Target sequence, a DUF7053 domain-containing protein from Ophiocordyceps: MHNKSSSSKFSTAVPCGIEPSKVVKLLQDHDAFMECQPHTFKYGFIEKPIGPKPTIPEGYRVKPIAAAKQYSVTDKVPGIPTWIWHGDMTSTYEFVDIENGLFARIRGPLNVVLEVVWEVRETENGEVKLVSDLVIKCSRILRGVAKSVCEDGRKRIHANVFAKLQ

Starting sequence, a 72-residue minibinder: HFSEEQMELIEEMIADHMPRLLKKKKRKGKHISLMRLLHISINRVMKKVAKALGLPGGGDDDDDDDLEDADN

Here is the predicted structure of the unmutated complex.
Amino acid sequence: MHNKSSSSKFSTAVPCGIEPSKVVKLLQDHDAFMECQPHTFKYGFIEKPIGPKPTIPEGYRVKPIAAAKQYSVTDKVPGIPTWIWHGDMTSTYEFVDIENGLFARIRGPLNVVLEVVWEVRETENGEVKLVSDLVIKCSRILRGVAKSVCEDGRKRIHANVFAKLQ
Amino acid sequence: HFSEEQMELIEEMIADHMPRLLKKKKRKGKHISLMRLLHISINRVMKKVAKALGLPGGGDDDDDDDLEDADN
């Protein structure tokens, strides 16, 4: 399998008047974080996790503080008969609370996988930033459009997180 | 049900459809997640494929506005 992952890092300053600890708490509030996504969608908790547990990339050096929780996401899209498309058209969101943020793995059709580390970080100058470190795992032909969509969507999520706290 | 070669062609059709739909959403000032873009694009391509093969459930109705999420 010769798929290469694509990585992208993005950060925004936490606005004055927003406590950094409240940003962390919102990231770890899975319902609130789902509301920050670019689209509203319906989702349900999965009691029996599907597939292998998520592995946080070693280079991040982040500490998980809770077990992974998995959610099934439902989109309003007319169904395709299963004899045409054998795979499920659903996607799953897996969240692992980490020290100072959240790790997310999102799995969807065509073996597309997104892995994102969401963290509140303080720079040496005392500036506080919300950081998202995205890894996209998908086939070569999907990579360009996937990167473009995810980079745009991530900027919206950053904005939505701050808006929800203001 | 589809061969590996057929699935590669289908994936290519999906990949070609995704930028068109994304550009349309951007012109309307709307945002779309990757997973929703995938779901809609798969739906459209597979309906066209089913119609071309004369299979049930096929169609080429590409009214993308009806598949928009809850914008209200």
């Amino acid at each position: 399998m010769h798929n290469k992952s694509s990585s992208s890092k993005f950060s925004t300053a936490v606005p004055c008047g927003i406590e950094p600890s409240k940003v962390v708490k919102l990231l770890q509030d899975h319902d609130a974080f789902m509301e920050c996504q670019p689209h509203t969608f319906k989702y349900g908790f999965i009691e029996k996790p599907i597939g292998p547990k998520p592995t946080i990339p070693e280079g991040y050096r982040v500490k998980p503080i809770a077990a992974a929780k998995q959610y099934s996401v439902t989109d309003k899209v007319p169904g395709i008969p299963t004899w045409i498309w054998h795979g499920d058209m659903t996607s799953t969101y897996e969240f692992v609370d980490i020290e100072n943020g959240l790790f997310a793995r999102i799995r969807g059709p065509l073996n597309v996988v997104l892995e994102v580390v969401w963290e509140v970080r303080e720079t040496e100058n005392g500036e506080v930033k919300l950081v998202s470190d995205l890894v996209i795992k998908c086939s070569r032909i999907l990579r360009g459009v996937a990167k473009s969509v995810c980079e745009d969507g991530r900027k919206r999520i950053h904005a939505n997180v701050f808006a929800k706290l203001q | 049900h589809f061969s590996e070669e057929q699935m590669e062609l289908i994936e290519e059709m999906i990949a070609d459809h995704m930028p068109r739909l994304l550009k349309k959403k951007k012109r309307k000032g709307k945002h779309i997640s990757l997973m929703r873009l995938l779901h809609i694009s798969i739906n459209r391509v597979m309906k066209k494929v089913a119609k071309a093969l004369g299979l049930p459930g096929g169609g080429d109705d590409d009214d993308d506005d009806d598949l928009e999420d809850a914008d209200n």

The site is largely hydrophobic. The binder's first helix lies along target I141, L142, V145 and V149. Its second helix covers target I106, V112 and L114 and reaches a target loop bearing I80, I84 and W85. Target D75, D152 and R156 offer charged partners. All structures and binding changes here come from computation, not experiment.

Target residues are labelled as such; all others belong to the binder. Each trial mutates the baseline, the best design so far.

## Trial 1: E11D, K26Q, I32T, N43Q

E11 hydrogen-bonds to target S139, K26 forms a salt bridge with target D152, I32 grazes target V149, and N43 rests on target V77 and I80. Together, the mutations are predicted to weaken binding greatly. No reliable pose emerges. Altered side-chain reach or lost charge could be responsible, but the effects cannot be separated.

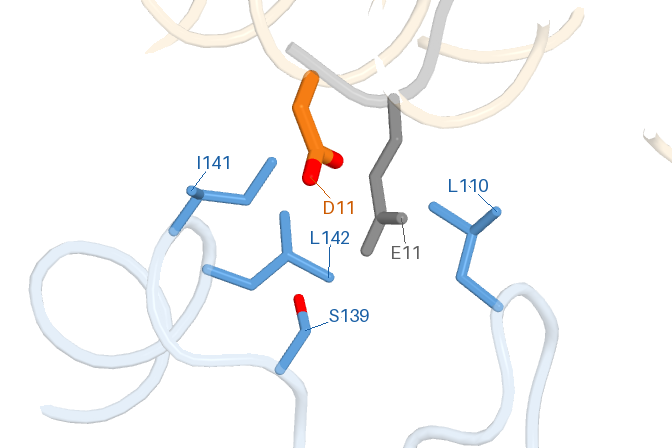
E11D overlaid on the earlier pose, with the old side chain gray, the new one orange, and target L110, S139, I141 and L142 blue. Only one of the repeated predictions is pictured each time, with dashes for its possible hydrogen bonds; the text follows the consensus of the predictions, so the two can differ.

## Trial 2: H31D, I32V

In the loop between the helices, H31 leans on target R156 and I32 brushes target V149. The variant scores about level with the baseline and is not kept. D31 forms a salt bridge with target R156 and contacts target P38, while V32 remains peripheral. The cost of stripping water from the charges may offset their attraction.

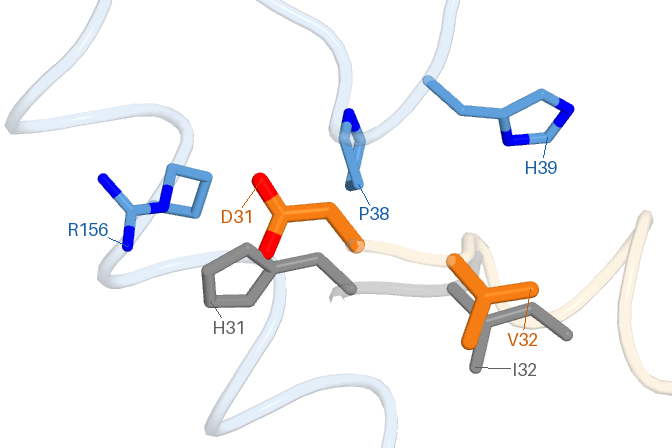
H31D and I32V with target P38, H39 and R156.

## Trial 3: L22K

L22, on the first helix, sits against target V149. Lysine here is predicted to destabilize the complex severely, and the binder cannot be placed with confidence. The likely reason is that a charged group is poorly accommodated against a nonpolar valine.

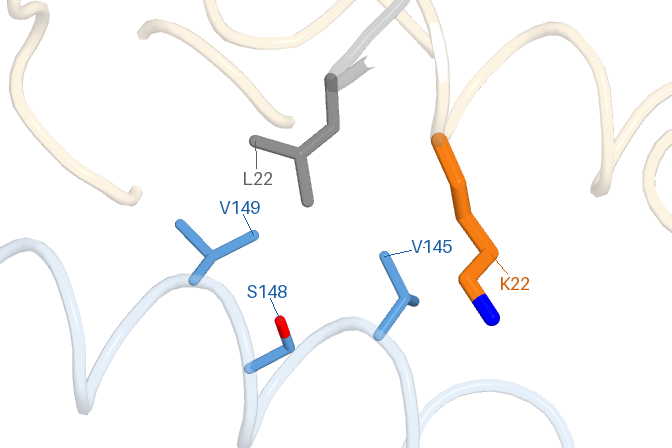
L22K overlaid on the earlier pose, near target V145, S148 and V149.

## Trial 4: P56K, D69Q

In the binder's tail, P56 lies against target W83, while D69 has no lasting partner. Predicted binding is essentially unchanged, and the baseline stays. Neither new residue holds a contact, which suggests that the proline's packing contributes little.

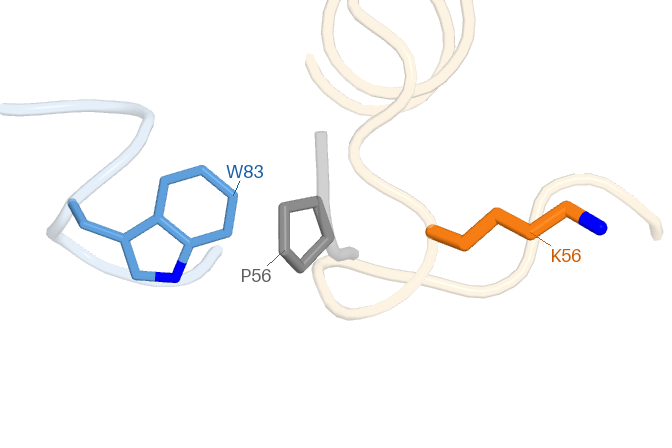
P56K with target W83.

## Trial 5: A15G, D66A

A15, on the first helix, contacts target I141; D66, in the tail, has no regular contact. The pair is predicted to strengthen binding and enters the baseline. G15 only skims target I141 and L142, and A66 stays free. Elsewhere, R36 gains contact with target F41, and L38 with target P109. A subtle repacking or reduced tail charge might help, but the contacts give no clear explanation.

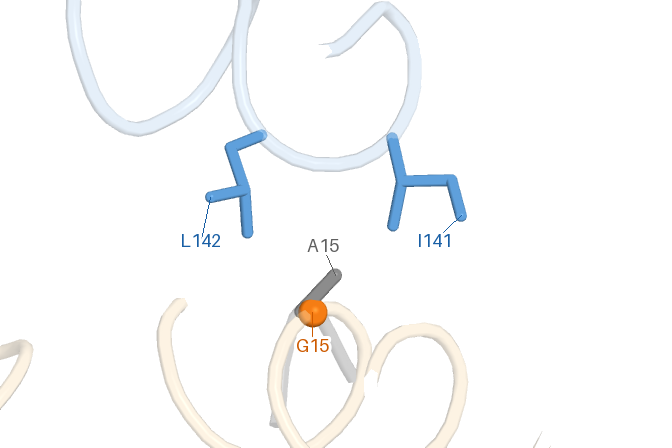
A15G with target I141 and L142.

## Trial 6: I14F, G15A, H31R, L67M

In this baseline, I14 meets target W85 and L110, G15 skims target I141 and L142, H31 hydrogen-bonds to target D152 and R156, and L67 touches target P78. The variant is expected to be a much weaker binder. Its pose is uncertain. F14 may crowd its neighbours, or R31 may repel target R156, though neither is tested alone.

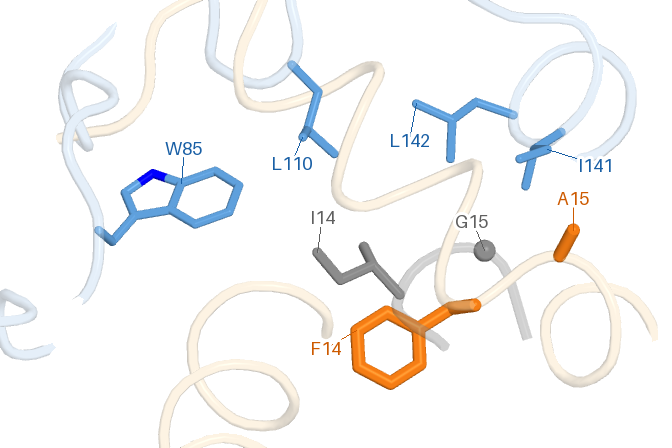
I14F and G15A overlaid on the earlier pose, near target W85, L110, I141 and L142.

## Trial 7: E11M, N43M

E11 now lies against target M1 and L110. N43, on the second helix, touches target V77 and hydrogen-bonds to the backbone of target P78. This design scores far below the baseline. The pose shifts, neither methionine finds a stable partner, and M35, M46 and P56 lose contacts. One plausible cause is that methionine cannot replace the asparagine's hydrogen bond.

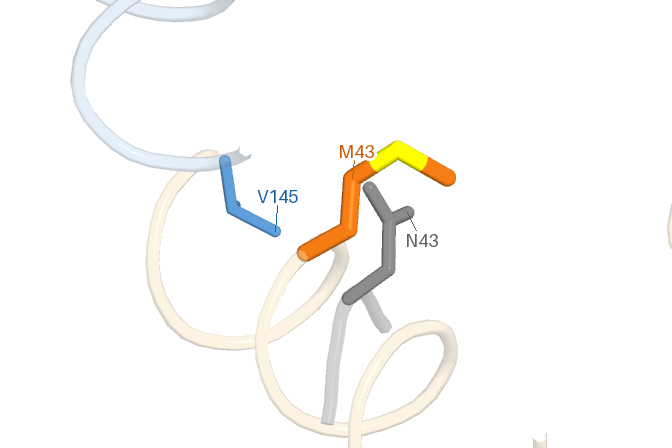
N43M with target V145, the old binder overlaid on the new pose.

## Trial 8: E11M, G15A, L22F, L67A

Along the first helix, E11 contacts target M1 and L110, G15 brushes target I141 and L142, and L22 meets target V149. In the tail, L67 touches target P78. The combination is predicted to stabilize the complex and becomes the baseline.

M11 nestles against target L110 and L142, the restored A15 regains target I141, and F22 spreads across target S148, V149 and D152. A67 makes no lasting contact. Fuller nonpolar coverage of the target helix probably helps, although no single mutation can be credited. Since E11M is tolerated here, suspicion for trial 7 falls on N43M.

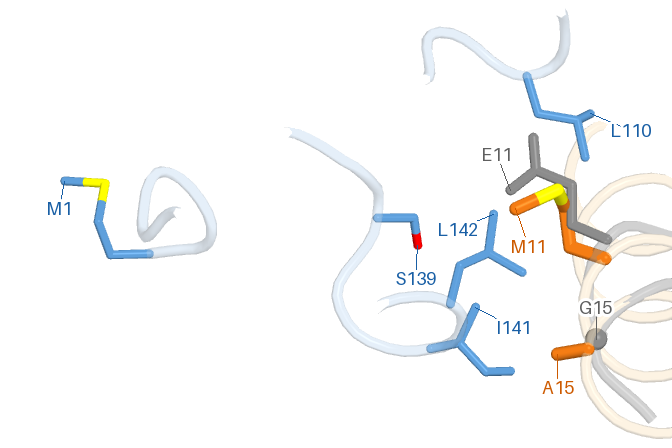
E11M and G15A with target M1, L110, S139, I141 and L142.

## Trial 9: N43M

N43 sits against target V77 and I80 and hydrogen-bonds to the backbone of target P78. On its own, N43M is predicted to weaken binding sharply, leaving no dependable pose. Despite the hydrophobic surroundings, this position seems to need a compact amide that can satisfy the target's backbone.

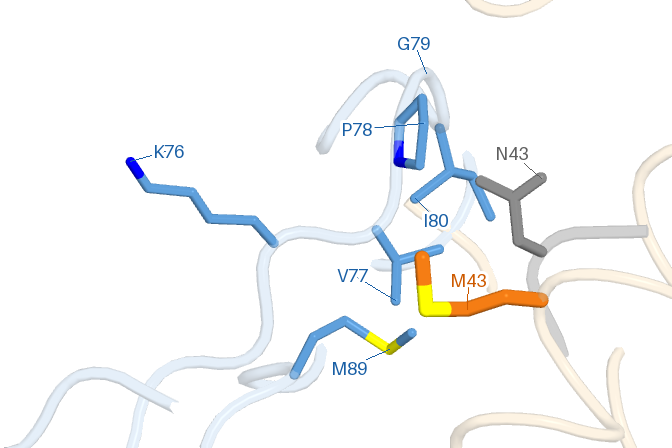
N43M overlaid on the earlier pose, near target V77, P78 and I80.

## Trial 10: F22M, R36I, L38M, D71S

F22 covers target S148, V149 and D152, and R36 touches target H39 and forms a salt bridge with target D75. L38 meets target P109 and V112, and D71 hydrogen-bonds to target H39. The variant scores below the baseline.

M22 no longer reaches target S148, and I36 keeps its neighbours but loses the salt bridge. M38 adds target L110, while binder H39 and I42 lose target P109. S71 has a backbone hydrogen bond with target H39. The lost charge pair and aromatic surface may outweigh the gains, but the causes are entangled.

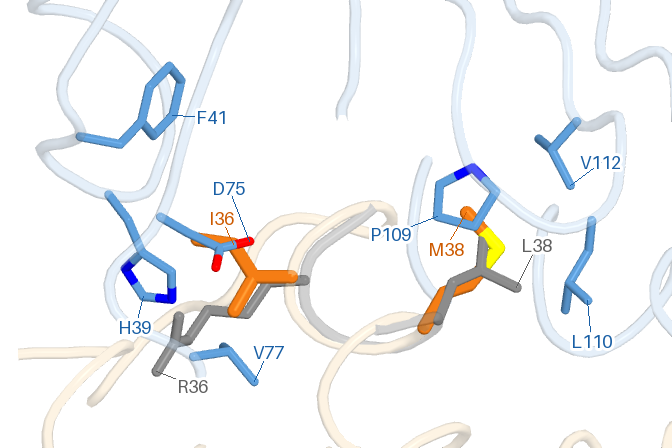
R36I and L38M with target H39, D75, P109, L110 and V112.

## Trial 11: A50M

A50, late in the second helix, only just reaches target I84. Methionine leaves predicted binding about the same and is not adopted. M50 and F2 now contact target I84, but M46 loses it and P56 loses target W83. The larger side chain appears merely to redistribute packing.

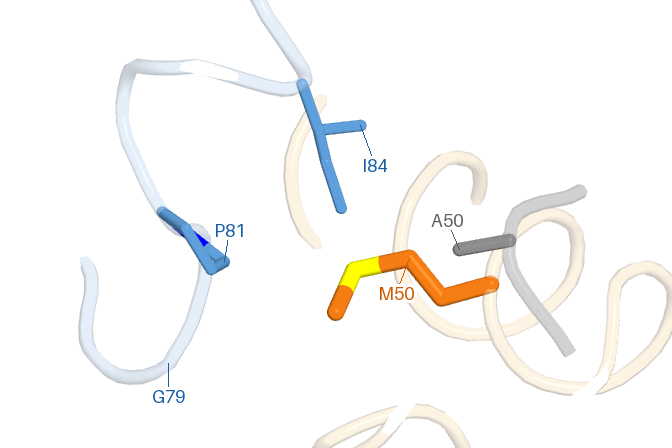
A50M with target G79, P81 and I84.

## Trial 12: L37H, L55I

L37, on the second helix, rests on target V149, and L55, in the tail, on target W83. A much weaker binder is expected, and no convincing pose is found. Polar histidine beside target V149 would echo L22K, although isoleucine's different branching could also disturb the fit.

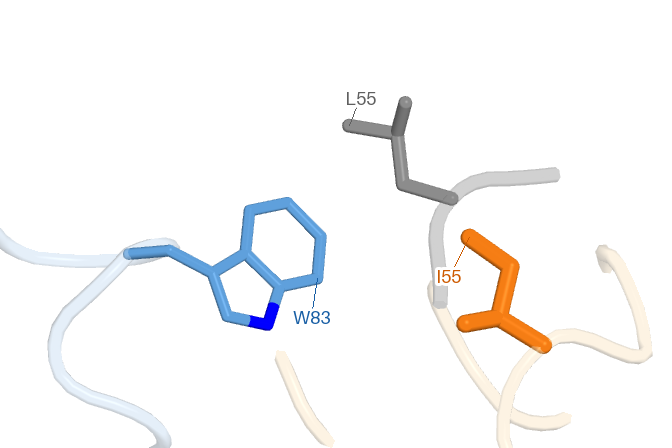
L55I overlaid on the earlier pose, near target W83.

## Trial 13: N43T, M46F

N43 hydrogen-bonds to the backbone of target P78, and M46, one turn along, lies against target I80, I84 and W85. These mutations are predicted to destabilize the complex greatly. With the pose unresolved, the reasons are tentative: threonine may be too short for the hydrogen bond, and phenylalanine too rigid for the loop.

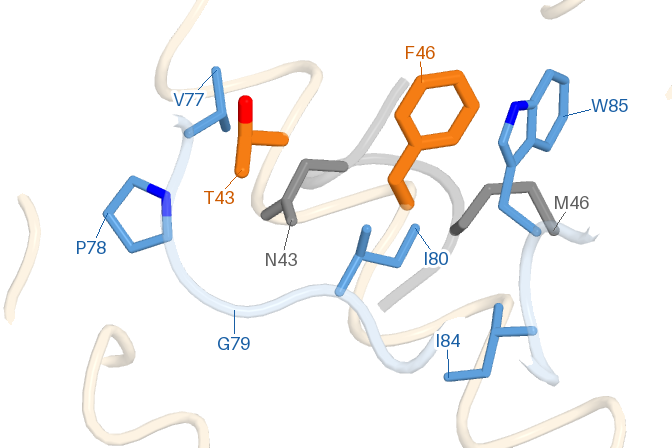
N43T and M46F overlaid on the earlier pose, near target P78, I80, I84 and W85.

## Trial 14: L38Y, I42R, K47Y, A70G

L38 contacts target P109 and V112, and I42 sits among target W85, M89, P109 and L110. K47 has no consistent partner, and A70 grazes target K76. The design scores far below the baseline and has no trustworthy pose. Burying arginine at position 42 is a likely cost, and the bulk of Y38 may add to it.

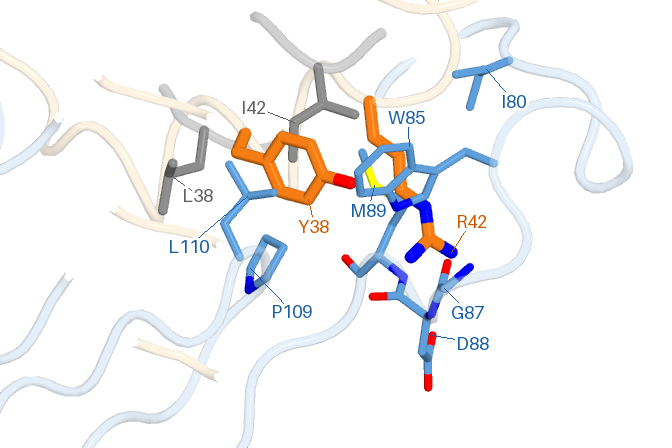
I42R and L38Y overlaid on the earlier pose, near target W85, M89, P109 and L110.

## Trial 15: P19A

P19 lies within the first helix, against target V145. Alanine is predicted to strengthen binding and is carried forward. A19 makes only slight contact with that valine, but E8 and M11 gain target I141, while L38 and I40 give up some packing. Proline lacks the backbone NH that a helix uses for hydrogen bonding, so replacing it probably lets this helix settle better on the target.

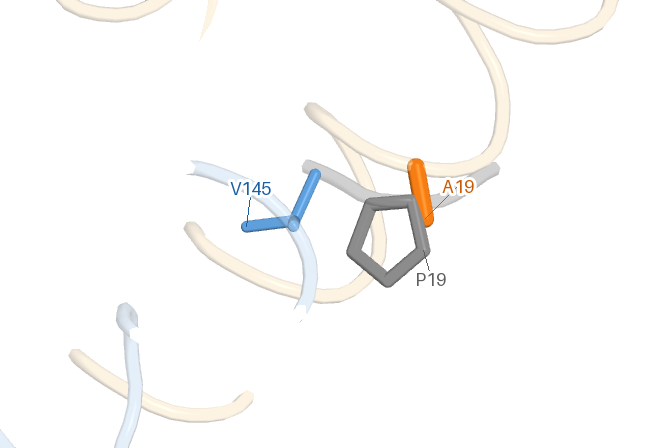
P19A with target V145.

## Trial 16: D61A

D61, in the acidic tail, has no persistent contact. The variant scores about even with the baseline and is not retained. A61 also stays free, and a new salt bridge between E8 and target R140 brings no evident benefit.

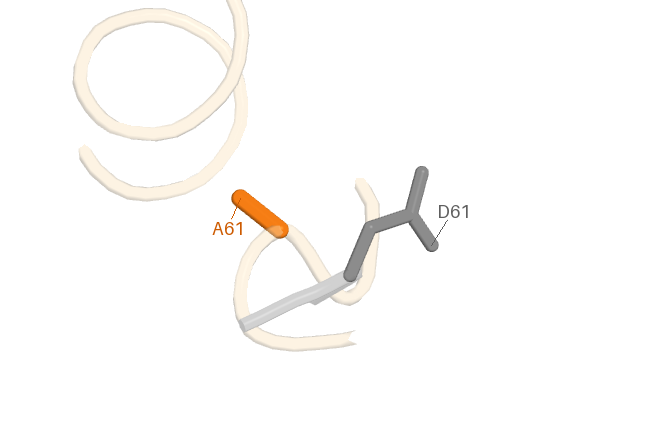
D61A, with no target residue close enough to draw.

## What the predictions favor

The best design comes from trial 15 and scores far above the start, with a confidently predicted interface. It carries E11M, P19A, L22F, D66A and L67A.

Final sequence: HFSEEQMELIMEMIADHMARLFKKKKRKGKHISLMRLLHISINRVMKKVAKALGLPGGGDDDDDDAAEDADN

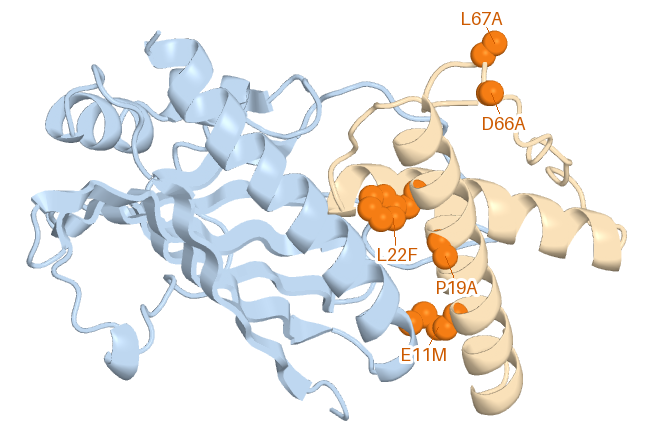
The final complex, with the target pale blue, the binder pale orange and side chains that differ from the start as orange spheres.

The predictions favor a hydrophobic face on both helices. On the second, L34, M35, L37, L38, I42 and M46 carry much of the modelled interface. On the first, the preferred combination has methionine at 11 against target L110, I141 and L142, phenylalanine at 22 over target V149, and helix-friendly alanine at 19.

Polar groups appear valuable at specific points. Asparagine at 43 reaches the backbone of target P78, and every variant replacing it scores far lower. Arginine at 36 pairs with target D75, though its value is never isolated.

The predictions argue against replacing N43, putting proline at 19, or placing charge against target V149 and, less certainly, at position 42. Extra bulk at 50 and additional peripheral salt bridges offer little predicted gain.